User: Which surface of this dihydrolipoamide acyltransferase from an Acidimicrobiaceae bacterium does the nanobody cover?

Target: MATSEEGAASAGPAGAELTIPQMGVVEQVLVVEWLVEDGSLVTAGESVVVIDTDKAETELEAPASGRLHVLVPAGDEEVAVGTVLATVSTG

Starting binder: QVQLVESGGGLVQAGGSLRLSCAASGITGGLPRVAWYRQDPGKQRALVARIYRYGVERYDDSVKGRFTISRDNAKNTVHLQMNSLKPEDTAVYYCNAFDYQDGTEYWGQGTQVTVSS

Structure prediction before any mutation:
Amino acid sequence: MATSEEGAASAGPAGAELTIPQMGVVEQVLVVEWLVEDGSLVTAGESVVVIDTDKAETELEAPASGRLHVLVPAGDEEVAVGTVLATVSTG
Amino acid sequence: QVQLVESGGGLVQAGGSLRLSCAASGITGGLPRVAWYRQDPGKQRALVARIYRYGVERYDDSVKGRFTISRDNAKNTVHLQMNSLKPEDTAVYYCNAFDYQDGTEYWGQGTQVTVSS
Repeated sequence: MATSEEGAASAGPAGAELTIPQMGVVEQVLVVEWLVEDGSLVTAGESVVVIDTDKAETELEAPASGRLHVLVPAGDEEVAVGTVLATVSTG
Repeated sequence: QVQLVESGGGLVQAGGSLRLSCAASGITGGLPRVAWYRQDPGKQRALVARIYRYGVERYDDSVKGRFTISRDNAKNTVHLQMNSLKPEDTAVYYCNAFDYQDGTEYWGQGTQVTVSS
């Protein structure tokens, strides 16, 4: 009488990370405007944030569908390429 | 519909100051990104300064330290404080708004700034 016990608690929601992509020689960017509110439901591919490299403004897209959790607010401080700006969870 | 009206231009001596204003009407959902552009005769409009919805500012290098852009969301107004003016600042200045939510761009009619030696 074997019982399968999957008693481990589920890990918290897995989140896809929205990161600042590598853009040529750019090392830092400014997060200038979030197009959706923190905690909003978003669809994969939806533009959610505007960043500025001093030469061009770029919209970044949600990496997955789910609830967006903003980690880096819009502001006047530059952040490094590779920084996680937000996560998107299914929960 | 959305309209932008500039004011505050005029004639001023070098070293002087002017404050340009851009009043927006017909705005729904809050004042979007706003920028000031300048146009010299025979040239394309060039960015002078912009201010994003949440307050981040960007400046052309030629005006850093001399010009300050600001926004008043309650009055739907953006200002450009222009200090230490030089004759090369002479141009028509245009207010521009861009709403990232729907991709719509708006322009004012322009205001002349003339800086004499």

Advisor: It covers strands and loops where the target's acidic E33, D52 and E57 lie among hydrophobic L30, V32 and V50. Numbering is sequential along each chain, nanobody included. All structures and binding changes here come from computer modelling, not measurement.

User: The binder's R53, in CDR2, lies against target E33 and forms a salt bridge with it. Should R53→N bind worse than the starting design, our running best?

Advisor: Yes, it is predicted to be far worse, and no reliable binding arrangement emerges. Asparagine is shorter and neutral, so losing the charge pair is a likely cause.

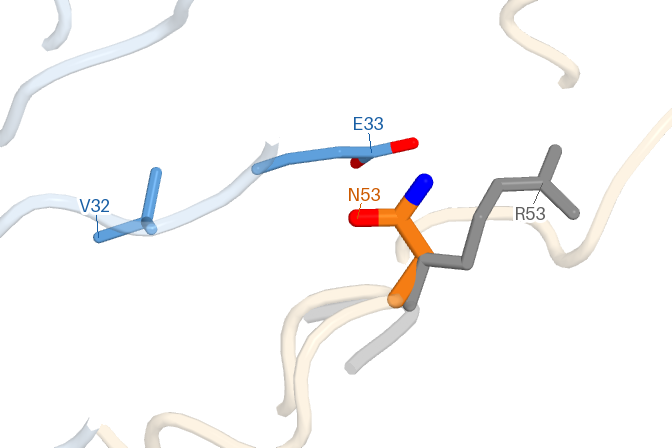
R53→N overlaid on the earlier pose near target V32 and E33, with the old side chain gray, the new one orange and target residues blue. These views use one predicted model apiece and draw its polar contacts as dashes; the discussion ignores those that don't recur across predictions.

User: Binder R33, in CDR1, bridges to target E57, while Y52, in CDR2, contacts target V32 and E57 and hydrogen-bonds to D52 and E57. Does R33→Y/Y52→L cost us binding?

Advisor: Yes, much of the predicted binding is lost, and the placement becomes uncertain. A positive charge and a hydrogen-bonding ring leave target E57 together, so neither replacement can be singled out.

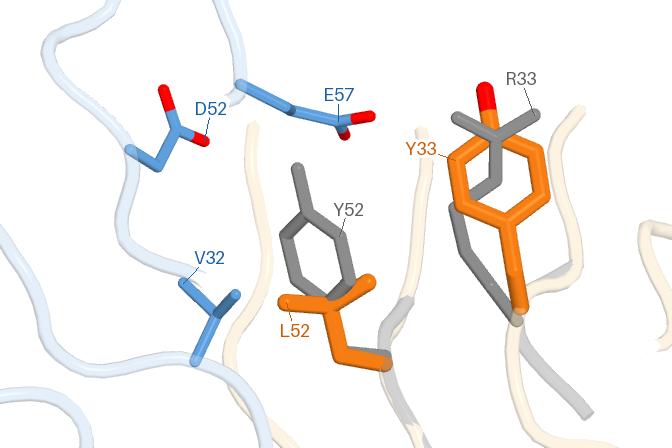
R33→Y/Y52→L overlaid on the earlier pose, with target V32, D52 and E57.

User: Binder R58, in CDR2, forms a salt bridge with target D52. With only R58→N, how would affinity compare?

Advisor: Expected affinity is far lower, with no dependable docking. Asparagine probably lacks the reach and charge to engage that aspartate.

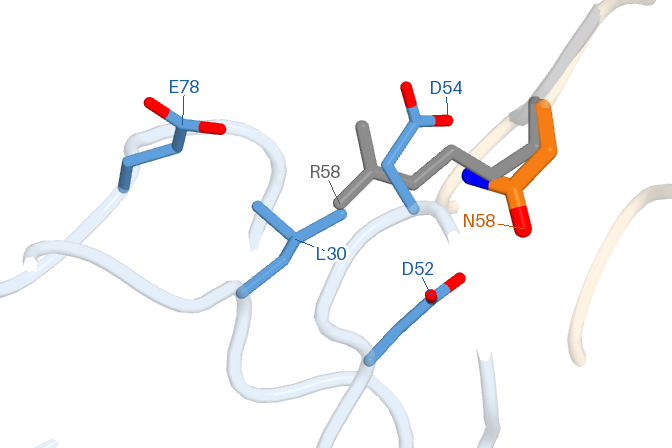
R58→N overlaid on the earlier pose, with target L30, D52, D54 and E78.

User: The binder's own E57, in CDR2, has no steady target contact. Should E57→I bind worse?

Advisor: No, it should bind better by prediction, and becomes the running best. The isoleucine only grazes target L30 and D76. Binder Y100 gains packing against target E57 and E59, while binder V56 leaves L30. Removing a negative charge near an acidic surface may matter more than any new contact.

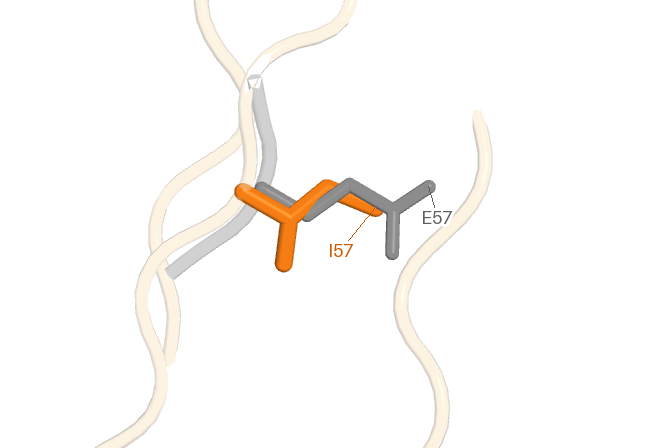
The binder's E57→I, with no target residue close enough to draw.

User: Binder R33 rests against target E57 and pairs with its charge, and Q101, in CDR3, hydrogen-bonds to the backbone of target L35. Does R33→Y/Q101→A cost anything?

Advisor: Yes, the modelled loss is large, and the complex cannot be placed with confidence. Tyrosine cannot form the salt bridge, nor alanine the side-chain hydrogen bond, and either loss could be responsible.

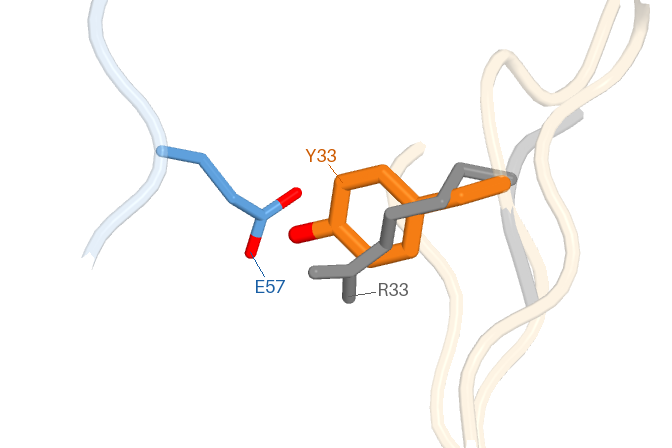
R33→Y overlaid on the earlier pose, with target E57.

User: Binder Y52 lies against target V32, D52 and E57, hydrogen-bonding to both acids, and R53 still pairs with target E33. How would Y52→F/R53→Y compare?

Advisor: Predicted affinity is much lower, without a trustworthy pose. The hydroxyl at 52 and the charge at 53 disappear together. That fits the R53→N result, but leaves the hydroxyl's own value unresolved.

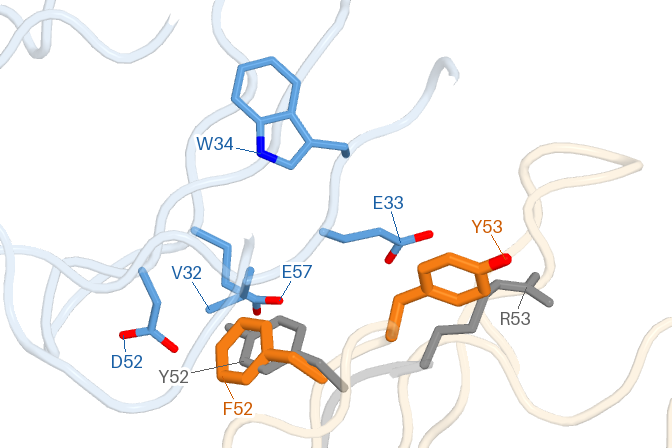
Y52→F/R53→Y overlaid on the earlier pose, with target V32, E33, W34, D52 and E57.

User: Binder Y54, in CDR2, leans on target E33, while F98, in CDR3, has no steady contact. Should Y54→V/F98→Y bind worse?

Advisor: No, computed binding improves, and both replacements join the running best. V54 sits against target A74, and Y98 brushes E59. Binder V56 gains contact with target D76, while R53 loses its packing against E33. A small hydrophobic residue may suit the A74 loop, though this pair alone cannot assign credit.

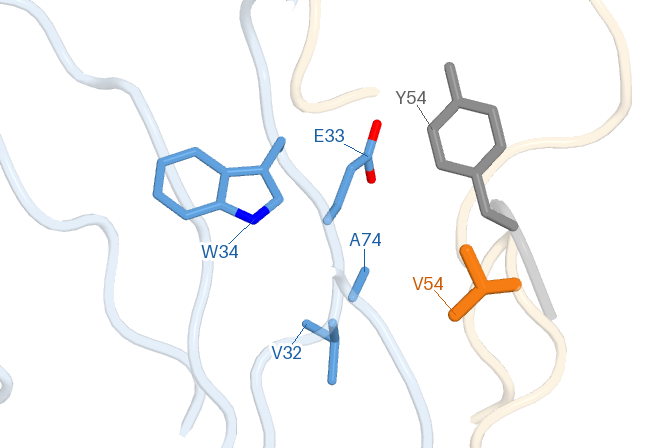
Y54→V, with target V32, E33, W34 and A74.

User: Binder R58 now lies along target L30, D52 and D54, forms salt bridges with both aspartates and hydrogen-bonds to the D52 backbone. Does R58→Y cost binding?

Advisor: Yes, the predicted loss is large. Tyrosine keeps only a glancing contact with target D54. Like asparagine, it is neutral, suggesting that bulk cannot substitute for charge here.

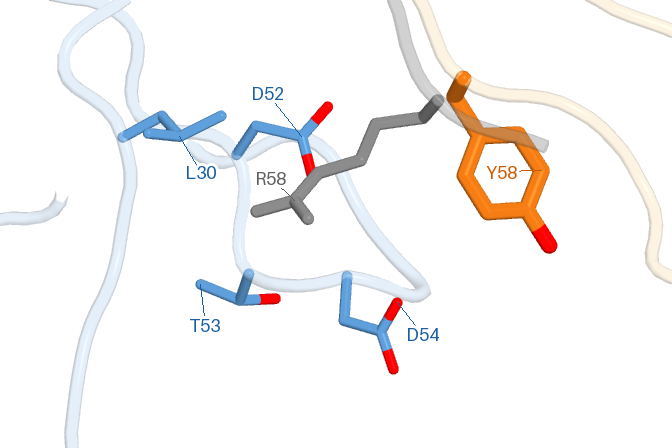
R58→Y, with target L30, D52, T53 and D54.

User: Imagine changing only binder Y52, which contacts target V32, D52 and E57 and hydrogen-bonds to the acids. How would Y52→Q compare?

Advisor: Modelled affinity is far lower. Glutamine keeps the hydrogen bonds and the V32 contact but no longer packs against the acids, and binder R58 loses target L30. Hydrogen bonding alone seems insufficient, and the ring probably supplies a close fit.

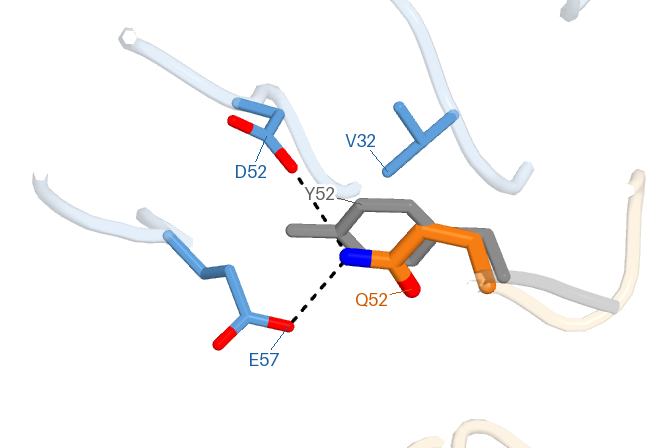
Y52→Q, with target V32, D52 and E57.

User: Binder R50, in CDR2, bridges to target D52 and E57 and lies against the latter, while R58 engages L30, D52 and D54. Should R50→P/R58→K bind worse?

Advisor: Yes, far worse in the prediction. Proline scarcely reaches target E57. Lysine keeps the salt bridges to D52 and D54 but loses the packing and backbone hydrogen bond, and binder V56 leaves target V32 and D76. Proline could also distort the strand, but the two replacements' effects cannot be separated.

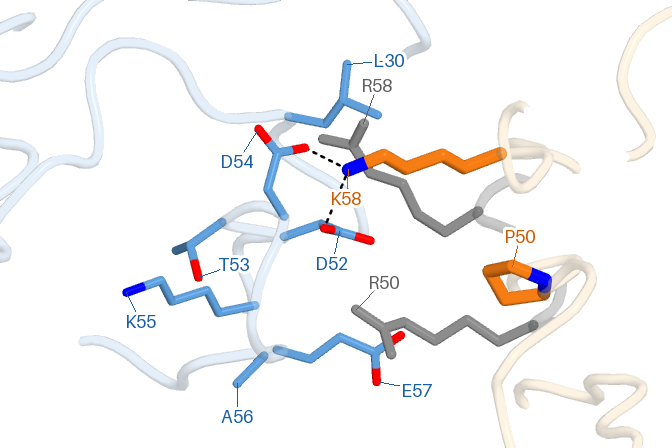
R50→P/R58→K, with target L30 and D52 through E57.

User: Binder Y100, in CDR3, contacts target L35, V50, E57 and E59, with a hydrogen bond to E57. Does Y100→H cost anything?

Advisor: No, it gains predicted binding and becomes the running best. Histidine gives up packing against target L35 and E59, keeps V50 and E57, and hydrogen-bonds to both glutamates. Its compact ring, with two nitrogens, plausibly fits better between those acids.

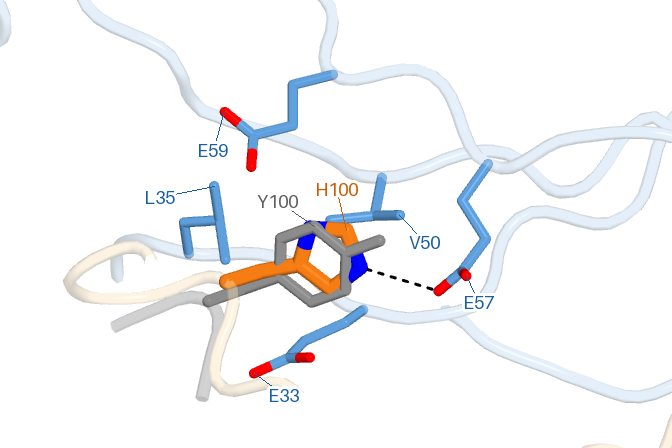
Y100→H, with target E33, L35, V50, E57 and E59.

User: Starting from that H100, nestled against target V50 and bonded to E57 and E59, how would H100→R compare?

Advisor: Expected affinity is much lower, and no convincing complex forms. Positive charge is apparently not enough here. Arginine may be too long and flexible for a spot that accepts tyrosine or histidine.

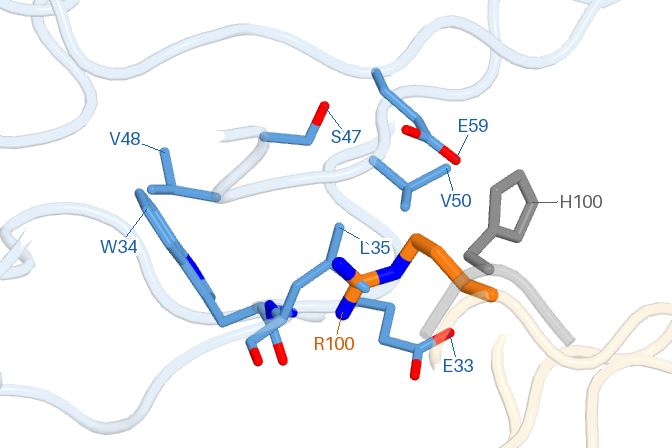
H100→R overlaid on the earlier pose, with target E33, W34, L35, S47, V48, V50 and E59.

User: Binder G103, in CDR3, has no steady contact. Should G103→N bind worse?

Advisor: No, predicted binding is about the same, so the running best keeps glycine. Asparagine just skims target E59, probably too lightly to matter.

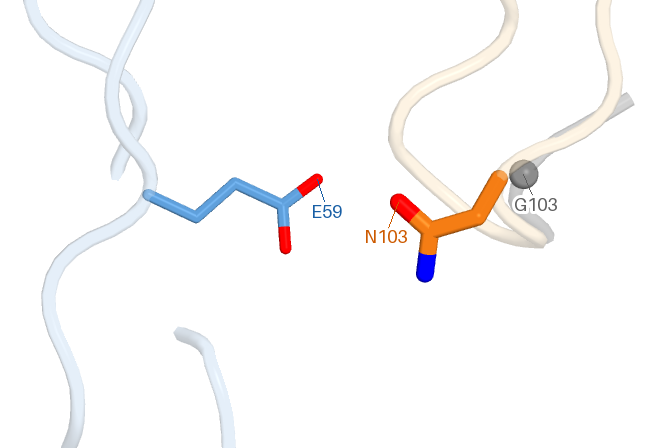
G103→N, with target E59.

User: Binder Y98 only brushes target E59. Does reverting it, Y98→F, cost anything?

Advisor: No, computed binding holds, and the running best keeps tyrosine. Phenylalanine makes no steady contact. The hydroxyl seems dispensable, which points to Y54→V as the likelier source of that pair's gain.

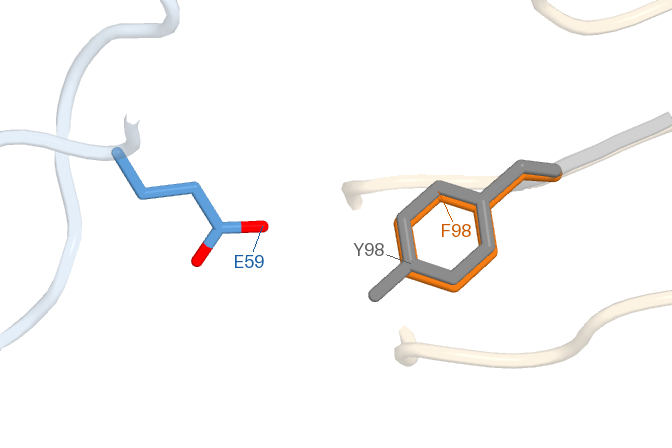
Y98→F, with target E59.

User: Neither binder P32, in CDR1, nor E105, in CDR3, contacts the target steadily. How would P32→N/E105→D compare?

Advisor: Predicted affinity is far lower. N32 touches and hydrogen-bonds to target E33, while D105 stays out of contact. Binder R53 loses its salt bridge to E33, V54 contacts target A74 and G75, and V56 trades G75 for L30. Asparagine may displace R53, or proline may have shaped the loop, though E105→D cannot be excluded.

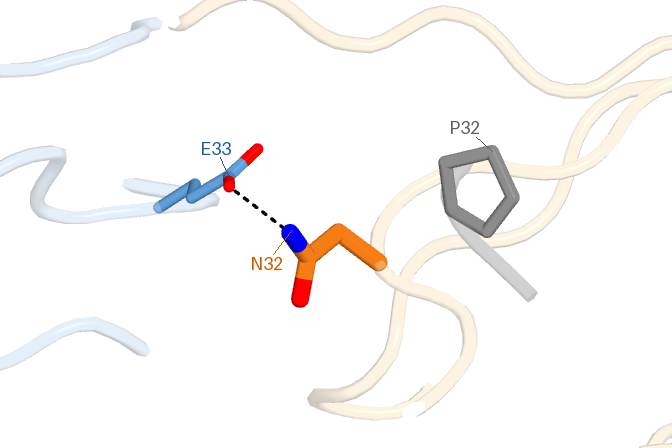
P32→N, with target E33.

User: Binder R33 pairs with target E57, and H100 contacts V50 and bonds to E57 and E59. Should R33→Y/H100→R bind worse?

Advisor: Yes, modelled binding is far worse, with no settled placement. H100→R already does this alone, so the design says little about R33.

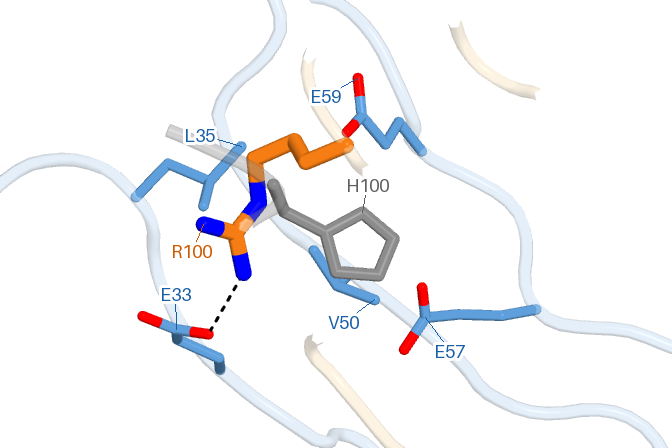
H100→R, with target E33, L35, V50, E57 and E59.

User: Which design comes out best overall?

Advisor: The one carrying Y54→V/E57→I/F98→Y/Y100→H. It is predicted to bind far better than the start, with moderate confidence in the interface.

Final binder: QVQLVESGGGLVQAGGSLRLSCAASGITGGLPRVAWYRQDPGKQRALVARIYRVGVIRYDDSVKGRFTISRDNAKNTVHLQMNSLKPEDTAVYYCNAYDHQDGTEYWGQGTQVTVSS

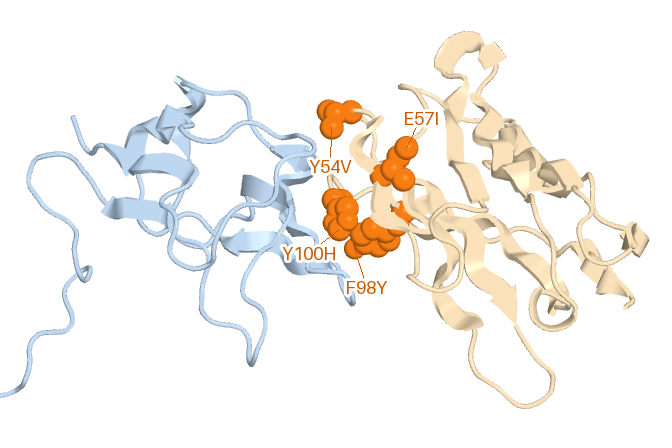
The whole final complex, with the target pale blue, the binder pale orange and side chains that differ from the start as orange spheres.

User: What does this target want from a binder?

Advisor: The predictions favor arginines facing its acids: binder R53 at target E33, R58 at D52 and D54, R50 at D52 and E57, and R33 at E57. The evidence is firmest for R53 and R58, since R33 and R50 change only alongside other residues.

They also favor rings that both pack and hydrogen-bond, with binder Y52 over target V32, D52 and E57, and H100 beside V50, E57 and E59. Binder V56 covers target V32 and G75, and Q101 bonds to the L35 backbone. At the binder's edge, isoleucine is preferred to glutamate at 57, and probably valine to tyrosine at 54, while 98 and 103 tolerate the replacements tried.

The predictions argue against neutral residues at binder 53 or 58, glutamine at 52, arginine at 100, and the P32→N/E105→D pair.